# Antibody Fv substitutions against a ferric siderophore reductase

The target is the FAD-binding FR-type domain of ferric siderophore reductase from Shewanella frigidimarina.

Target sequence: SPTRLTYISDIIEISPYLRRLVLSGEQLANFPADQQGAYVKVLIPQPGETTVNMTLTGPNAAIKRSYTIREFDPVRGQLSLDFVINKHTGPATDWAKLANVGDTVAIAGPGPLKMNRFD

Starting Fv, numbered sequentially along each chain: VH: QVQLVQSGAEVKKPGASVKVSCKASGYTFTNYFINWVRQAPGQGLEWMGWILPKSGLTNYAQKVQGRVTMTADTSTSTAYMDLRSLRSDDTAVYYCARQGLRSSERGEIVWGQGTTVTVSS VL: DIVMTQTPLSLSVTPGQPASISCKSSQSLVYKNGDALLYWYLQKPGQPPQLLIYEVSNRASGVPDRFSGSGSGTDFTLKISRVEAEDVGIYYCMQMIRNKQTFGQGTKVEIK

Structure prediction before any mutation:
């Protein structure tokens, strides 16, 4: 799947444990519609690093974590992803807690829609 | 008070380049788009593109793609628009405009005073 | 590119009378039940444009309530319930799909 560079255009605090990041950018122009329930991979810097290795495989590849597509708005060009942020630590949770409007976010996908989901 | 102050008028010959500056104050420069919009004499508004100063990401209108470079210097809170290979039909007033990223900020638009660029042989 | 078409291009109004400006986009500016990315500006003589209406119907700060916006899909309208001398200028609609802007041609409003 192609890697897309986006930026955070909005952050919505749904609850103390759930944060919605709204991603925008020109590379979302061809993002497929009707992908609710599919996922994207968010590329997270390795622990202790501030940059993401865009190499998709190998020992130095970025940490990738799957996030369900909450919604893609093709008019606004906006992709919404929900992040659980709780007391637990981990590269994605830590990154999401510190993310700000205007930060760039690299994503891959969408991944295939799972057909065994109640079909 | 949010302000965008642009550089002064320029007179250029065809084939030259012009670089217009837009100095921002009164807000967090890195949190807003800077759009560039121009207006030829007696004509309507034409969007040229935007820059997101935090990351340096840009998006240019197709009509000026390849001739324009937009940059931002976060240490001086200044955005720049560099237009190359000038033609007489690039004669216009060039505006910078601040635009919010968040949905709650969509009504928070502030314009610079404009910079007249005249391209004549 | 999304084309924005304004009508009329020129309007001469008796003070105190209503005015209406139409803006039509070449494609829908609305997703589901969300607000459309449609904006209205006024440019008074010798001044930069000023925002009047954002996302179809929301008045920008300091804009009098005689200005109202409406519409959906591809058809949008700016109404001025009672035109005053200070309302003279050129009105532009603008769309901002994926933060790419295009403007209508403008509507010049004058007082009779």
């Amino acid at each position: 799947s192609p890697t897309r560079l986006t930026y955070i255009s909005d952050i919505i605090e749904i609850s103390p444990y759930l944060r919605r990041l709204v991603l925008s950018g020109e590379q979302l122009a061809n993002f497929p519609a009707d992908q609710q329930g599919a996922y994207v991979k968010v590329l997270i810097p390795q622990p202790g690093e501030t940059t993401v290795n865009m190499t998709l495989t190998g020992p130095n590849a970025a940490i990738k974590r799957s996030y369900t597509i909450r919604e893609f708005d093709p008019v606004r060009g906006q992709l919404s992803l929900d992040f659980v942020i709780n007391k637990h630590t981990g590269p994605a949770t830590d990154w999401a807690k510190l993310a700000n409007v205007g930060d760039t976010v690299a994503i891959a996908g969408p991944g295939p829609l799972k057909m065994n989901r109640f079909d | 008070q949010v302000q965008l102050v642009q550089s002064g008028a320029e007179v250029k010959k065809p084939g030259a380049s012009v670089k217009v500056s837009c100095k921002a104050s009164g807000y967090t420069f890195t949190n807003y788009f800077i759009n560039w919009v121009r207006q030829a004499p007696g004509q309507g508004l034409e969007w040229m593109g935007w820059i997101l100063p935090k990351s340096g990401l840009t998006n240019y209108a197709q009509k000026v793609q390849g001739r324009v470079t937009m940059t931002a210097d976060t240490s001086t809170s200044t955005a720049y628009m560099d237009l190359r290979s000038l033609r007489s039909d690039d004669t216009a007033v060039y505006y910078c405009a601040r635009q919010g990223l968040r949905s709650s900020e969509r009504g928070e638009i502030v314009w610079g005073q404009g910079t007249t660029v005249t391209v004549s042989s | 590119d999304i084309v924005m078409t304004q009508t009329p291009l020129s309007l001469s109004v008796t003070p105190g009378q209503p005015a209406s400006i139409s803006c039509k986009s070449s494609q829908s500016l609305v997703y589901k039940n969300g607000d459309a990315l449609l904006y209205w500006y006024l440019q008074k003589p010798g001044q930069p444009p000023q925002l009047l209406i954002y996302e179809v119907s929301n008045r920008a700060s300091g804009v009098p309530d005689r200005f109202s916006g409406s519409g959906s899909g591809t058809d949008f309208t700016l109404k001025i319930s009672r035109v005053e001398a200070e309302d003279v200028g050129i009105y532009y609609c603008m769309q901002m799909i994926r933060n790419k802007q295009t403007f209508g041609q403008g509507t010049k409003v004058e007082i009779k």

All structures and binding effects described here come from predictions rather than measurements.

## Heavy L101Y

Tyrosine replaces a CDR-H3 leucine that rests against target Y7 and V101. The variant is predicted to bind less strongly, so the starting Fv remains the parent sequence.

The tyrosine keeps both contacts, reaches target S9 and hydrogen-bonds to the I8 backbone. However, heavy F33 leaves target Y7, and heavy R102 loses its salt bridge to target D10. The larger ring may gain contacts at its neighbors' expense.

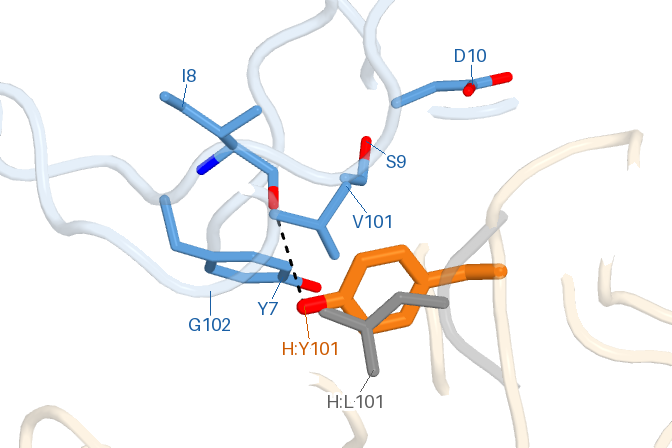
Heavy L101Y near target Y7, I8, S9 and V101, with the old side chain gray, the new one orange and target residues blue. Throughout, dashed lines are the polar contacts of just the one model drawn; the text follows the consensus of the predictions, so the two can differ.

## Heavy L52I

This CDR-H2 leucine also touches target Y7. The substitution is classed as affinity-neutral in the prediction and is not kept. Isoleucine still meets target Y7, and new heavy L57 contacts with target L5 and T104 may offset losses elsewhere, including the salt bridge to target D10.

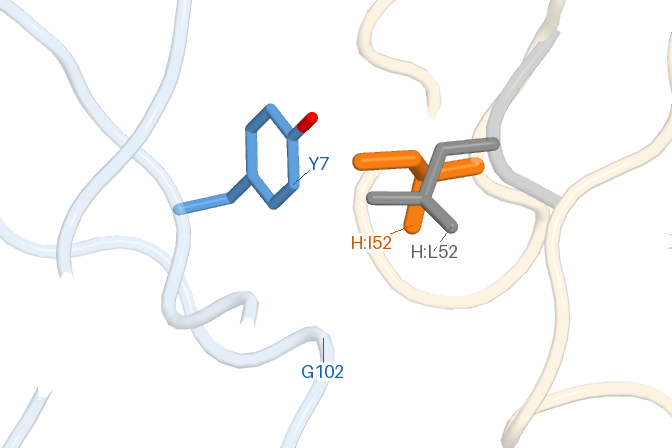
Heavy L52I beside target Y7 and G102.

## Heavy K54Y + heavy L101H

Heavy K54 in CDR-H2 pairs with target D103, touches G102 and hydrogen-bonds to the V101 backbone. Heavy L101 lies against target Y7 and V101. Should both substitutions be adopted, the target is expected to be held far more weakly, so both are dropped.

No reliable pose emerges. Losing a salt bridge and making a hydrophobic contact more polar could each contribute.

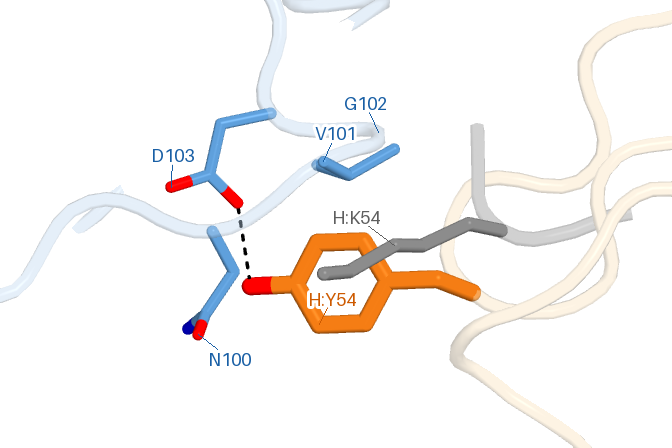
Heavy K54Y with target V101, G102 and D103.

## Heavy L57M + heavy L101S

Both leucines, in CDR-H2 and CDR-H3 respectively, contact target Y7, and the second also meets target V101. With this pair on the binder, predicted binding is down, and the parent sequence stays.

Methionine spans target L5, Y7 and T104, while serine retains only target V101. The salt bridge to target D10 also goes. Serine may be too small and polar, although this design cannot separate the two effects.

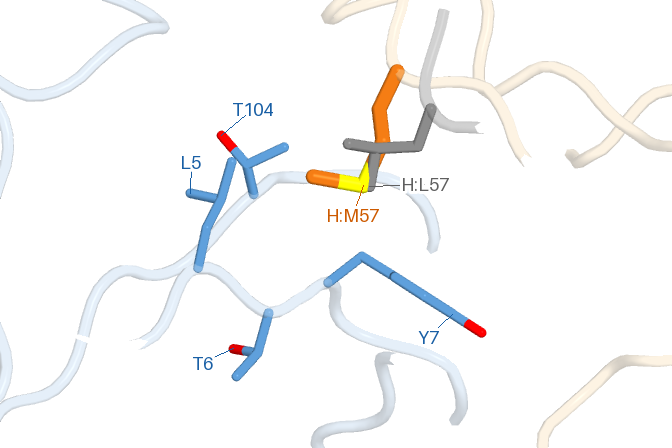
Heavy L57M among target L5, Y7 and T104.

## Heavy R102Y + light I97W

Heavy R102 in CDR-H3 forms a salt bridge with target D10, a backbone hydrogen bond with S9 and a contact with V101. Light I97 in CDR-L3 touches target V75. Relative to the parent sequence, this design is predicted to bind far worse and is discarded.

Its pose is too uncertain to assign contacts. Either the missing charge or the added aromatic bulk could be responsible.

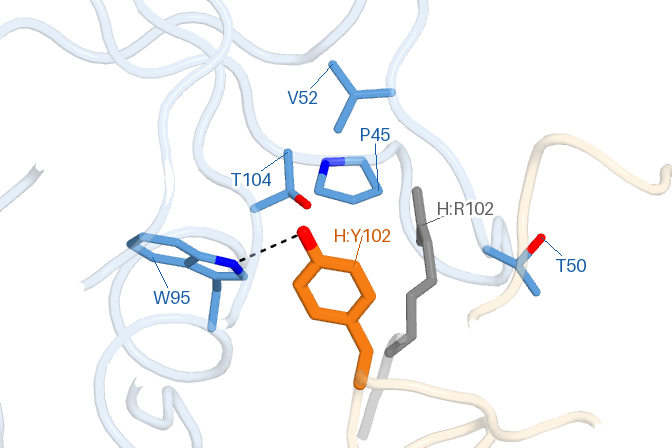
Heavy R102Y, with the old binder laid onto the new pose, near target P45, T50, V52 and W95.

## Light R98Q

This CDR-L3 arginine hydrogen-bonds to the backbone of target P74, touches G77 and pairs backbone to backbone with V75. With glutamine present, the binder's grip is predicted to hold steady, and the parent sequence is retained.

Glutamine trades those interactions for contacts with target A29, R76 and G77, while light E55 loses its salt bridge to target R76. The light-chain arginine appears replaceable.

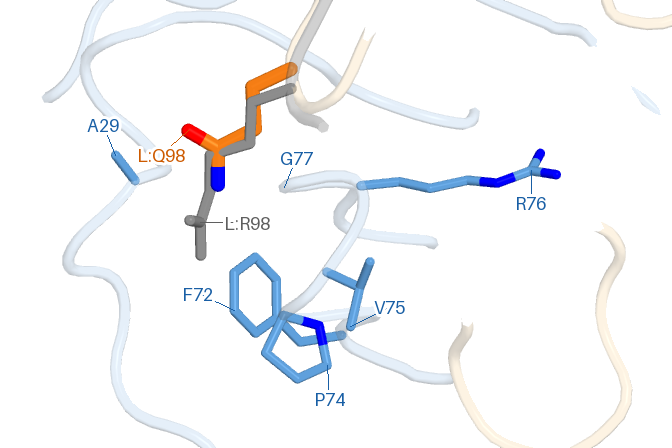
Light R98Q near target A29, P74, R76 and G77.

## Heavy L101K

A charged side chain replaces the leucine against target Y7 and V101. This variant is expected to bind much less strongly, so leucine stays. There is no dependable pose, but the cost of burying a charge against those nonpolar surfaces is a plausible cause.

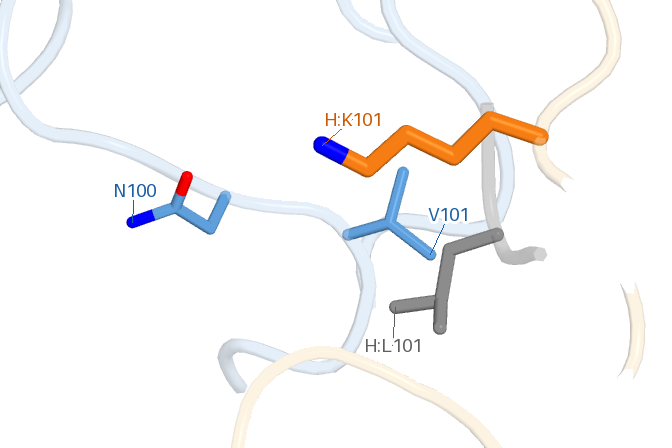
Heavy L101K near target N100 and V101, with the old binder laid onto the new pose.

## Heavy L52V + light R98F

Heavy L52 touches target Y7, and light R98 engages target P74, V75 and G77. The predicted classification is affinity-neutral, and neither substitution is carried forward.

Valine keeps the target Y7 contact. Phenylalanine lies against target L28, A29, F72, P74 and G77, preserving the backbone bond to V75. That packing may be offset by lost polar interactions, including the salt bridge from light E55 to target R76.

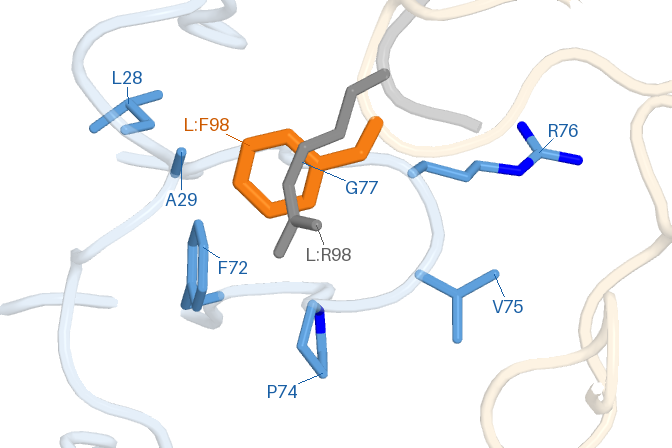
Light R98F among target L28, A29, F72 and P74.

## Heavy G100S

This CDR-H3 glycine has no consistent contact with the target. Should serine be adopted, the target is expected to be held slightly more tightly, making this the new parent sequence.

Serine makes no lasting contact either, but neighboring heavy L101 now reaches target S9. Since serine restricts the backbone more than glycine, the benefit may come from loop shape.

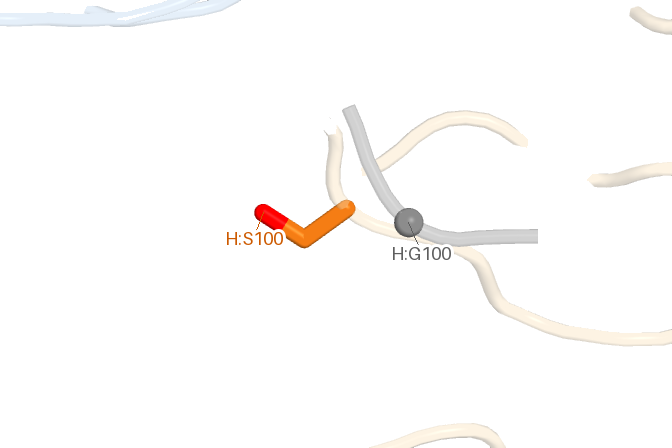
Heavy G100S, with no target residue close enough to draw.

## Heavy L57H + light L37V

Heavy L57 rests on target Y7, and light L37 in CDR-L1 on target R76. With these substitutions, computed binding is up, and both enter the parent sequence.

Histidine keeps the target Y7 contact, while valine touches both target V75 and R76. Heavy K54 gains contacts with target V101 and G102, and heavy R106 settles against target R76. The Fv may seat better overall, but neither substitution can be credited alone.

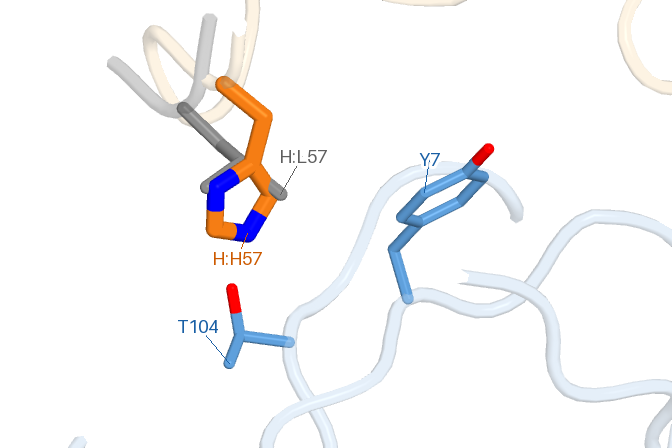
Heavy L57H beside target Y7 and T104.

## Heavy S103E + light G34R

Heavy S103 in CDR-H3 hydrogen-bonds to target D10 through both backbone and side chain. Light G34 in CDR-L1 has no stable target contact. Relative to the parent sequence, this design is predicted to bind about the same and is not kept.

Arginine forms a salt bridge with target D73, hydrogen-bonds to Q78 and lies against the positive R76. Glutamate keeps only the backbone bond and puts negative charge beside target D10. A gain and a penalty may be cancelling.

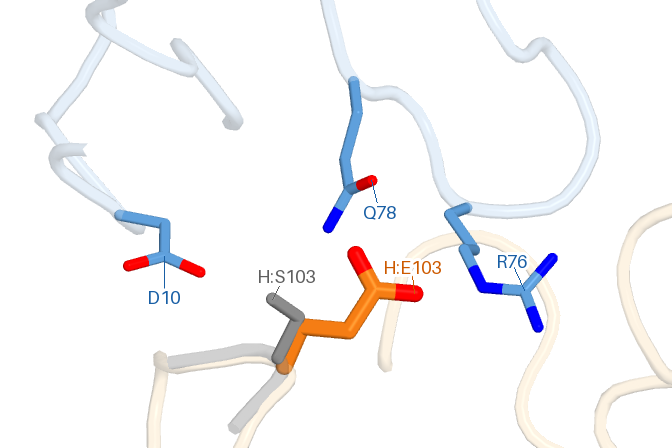
Heavy S103E with target D10, R76 and Q78.

## Heavy R106Y

This CDR-H3 arginine lies against target R76 despite their like charges. With tyrosine present, the hold is predicted to loosen, so arginine stays.

Tyrosine finds no steady partner, and heavy S103 loses its hydrogen bonds to target D10. The arginine may help position the loop in a way that outweighs the repulsion.

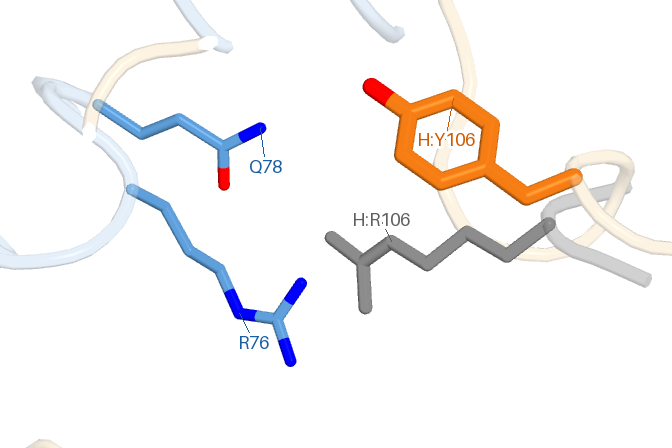
Heavy R106Y near target R76 and Q78.

## Heavy L52V

The leucine against target Y7 becomes valine, this time alone. The variant is predicted to bind slightly more strongly and becomes the parent sequence.

Valine touches target Y7 and G102, heavy S55 hydrogen-bonds to the target G102 backbone, and heavy F33 reaches target S9. A shorter side chain may let CDR-H2 approach more closely. The earlier neutral result included light R98F and a different parent sequence, so the benefit may depend on context.

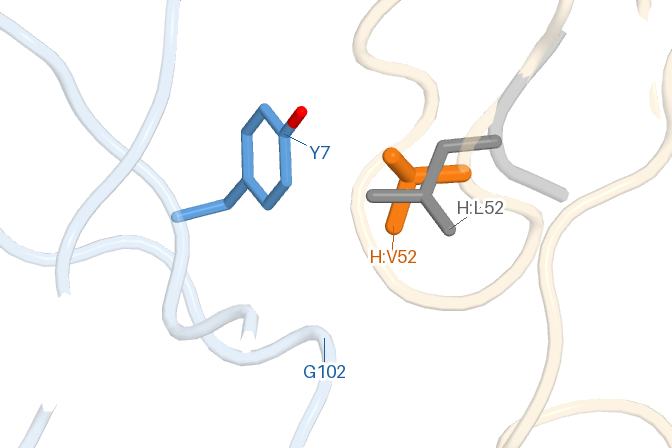
Heavy L52V beside target Y7 and G102.

## Heavy F33Y

This substitution adds a hydroxyl to the CDR-H1 ring that contacts target Y7 and S9. It is predicted to be affinity-reducing and is dropped. Tyrosine holds neither contact, suggesting that the hydroxyl lacks room or a suitable partner.

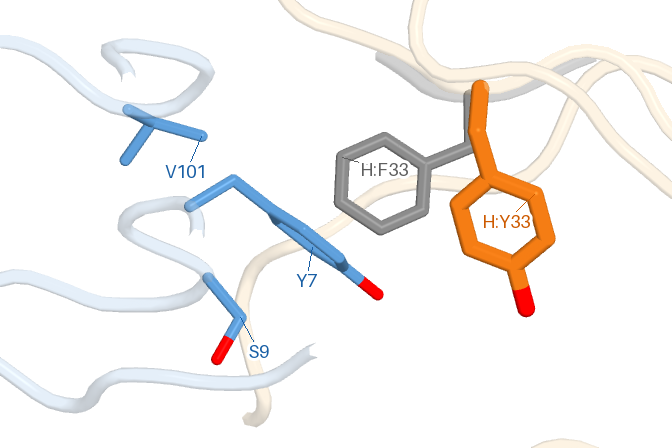
Heavy F33Y near target Y7, S9 and V101.

## Heavy N31S + light G34R

Heavy N31 in CDR-H1 only grazes target V101, and light G34 has no regular partner. Should both substitutions be adopted, the modelled hold becomes slightly tighter, and both are carried forward.

Serine remains peripheral, while arginine again pairs with target D73 and lies against R76. That salt bridge is a plausible contributor, though it is not tested alone. Light K32 and D35 lose salt bridges to target E71 and R76 respectively, which may limit the gain.

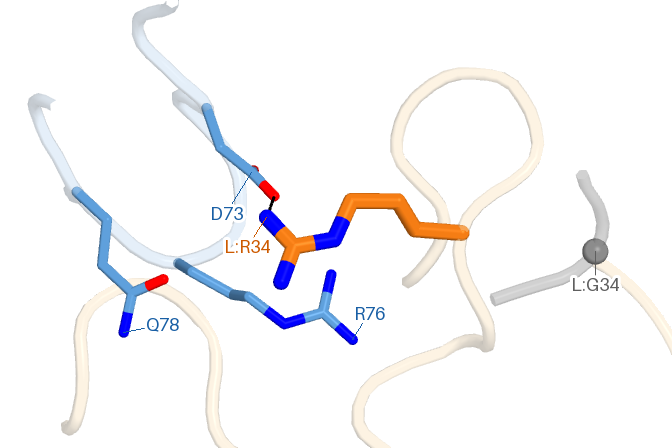
Light G34R near target D73, R76 and Q78, with the old binder laid onto the new pose.

## Heavy S55E

This CDR-H2 serine hydrogen-bonds to the backbone of target G102. With glutamate on the binder, predicted binding is flat, so serine stays.

Glutamate hydrogen-bonds to the backbone and side chain of target T104 but also presses against target D103. Charge repulsion, along with contacts lost by heavy V52 and H57, may cancel the gain.

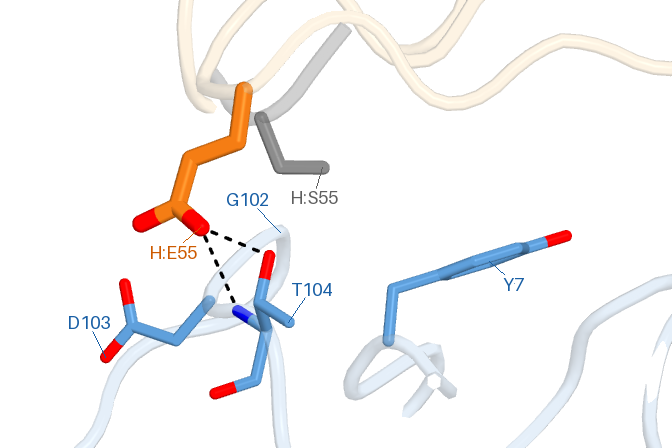
Heavy S55E with target G102, D103 and T104.

## Light Y31H + light R34N

In CDR-L1, light Y31 covers target E71, D73, P74 and V75, hydrogen-bonding to E71 and the F72 backbone. Light R34 engages target D73 and R76. Relative to the parent sequence, this design is expected to bind slightly worse and is set aside.

Histidine keeps most contacts but loses the bond to target F72, and asparagine has no persistent partner. A restored salt bridge from light K32 to target E71 may soften the loss.

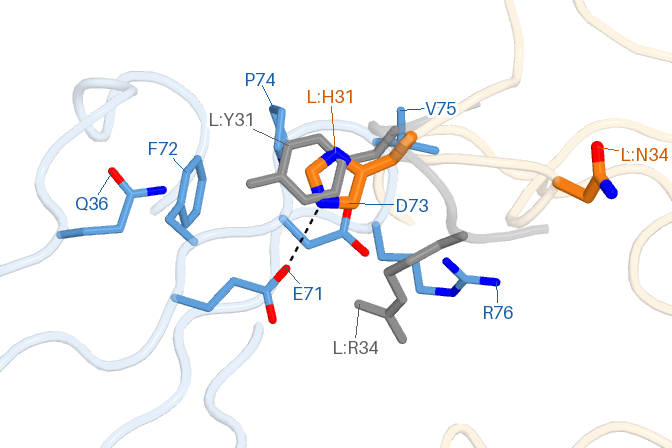
Light Y31H + light R34N along target E71 through R76.

## Light K32S + light D35E

Also in CDR-L1, light K32 only brushes target Q36 and E71, while the light D35 backbone hydrogen-bonds to target R76. With both substitutions present, the hold is expected to stay about the same, and the parent sequence stands.

Serine sits clear of the target, and glutamate preserves the backbone bond. Neither original side chain seems to contribute much in this background.

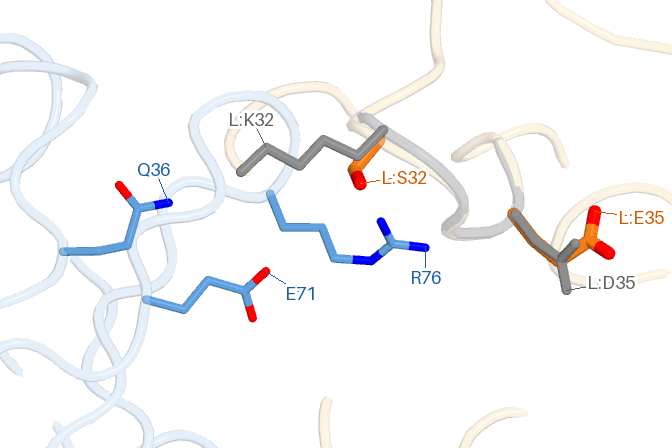
Light K32S + light D35E near target Q36, E71 and R76.

## Heavy R106W

Tryptophan replaces the CDR-H3 arginine near target R76. The variant is predicted to bind less strongly and is not kept.

Like tyrosine, tryptophan makes no sustained contact. Heavy F33, V52 and H57 lose interactions with target S9, G102 and T104 respectively, again suggesting that the arginine supports how the heavy chain sits.

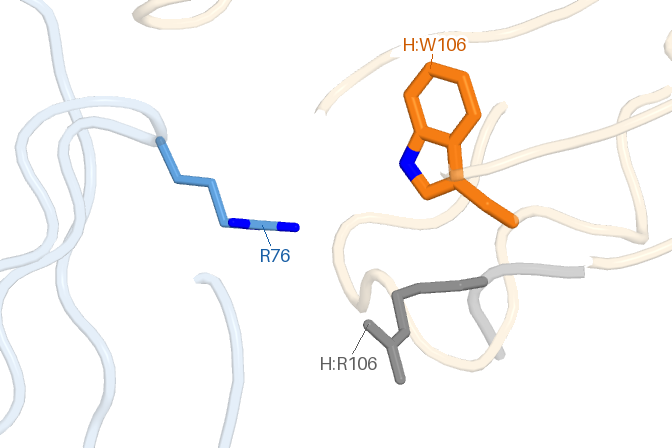
Heavy R106W beside target R76.

## What the predictions favor

The best design carries heavy N31S + L52V + L57H + G100S and light G34R + L37V. It is predicted to bind far better than the starting Fv, with a confidently modelled interface.

Final sequence: VH: QVQLVQSGAEVKKPGASVKVSCKASGYTFTSYFINWVRQAPGQGLEWMGWIVPKSGHTNYAQKVQGRVTMTADTSTSTAYMDLRSLRSDDTAVYYCARQSLRSSERGEIVWGQGTTVTVSS VL: DIVMTQTPLSLSVTPGQPASISCKSSQSLVYKNRDAVLYWYLQKPGQPPQLLIYEVSNRASGVPDRFSGSGSGTDFTLKISRVEAEDVGIYYCMQMIRNKQTFGQGTKVEIK

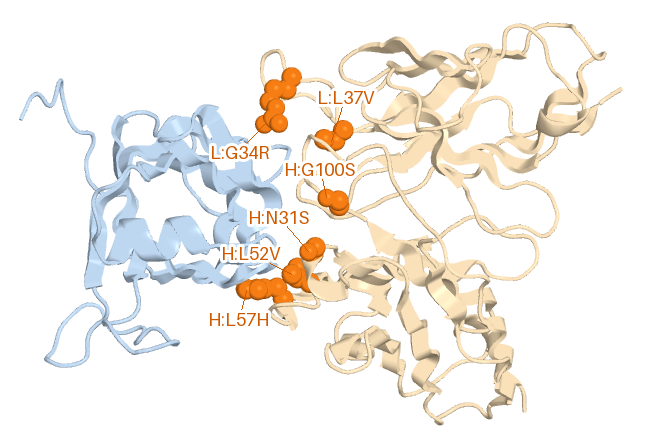
The final complex, with the target pale blue, the binder pale orange and side chains that differ from the start as orange spheres.

Around target Y7 and S9, the predictions favor closely fitted, mostly hydrophobic side chains: heavy F33, W50, V52 and L101. Heavy H57 adds a ring that also hydrogen-bonds to target T6 and T104, and heavy S100 may help indirectly. Along target E71 to R76, they favor aromatic light Y31 with aliphatic light V37 and I97.

Complementary charges surround these patches. Heavy K54 and R102 meet target D103 and D10, while light R34, E55 and K100 meet target D73, R76 and E26, respectively. Heavy S103 supplies a small hydrogen-bond donor for target D10.

The predictions disfavor tyrosine or lysine at heavy 101, an added hydroxyl at heavy 33 and aromatic replacements for heavy R106, even though that arginine faces a like charge. Designs placing glutamate beside target D10 or D103 bring no predicted gain, while light 32, 35 and 98 tolerate the changes tried. Judge each new contact together with what the neighboring residues lose.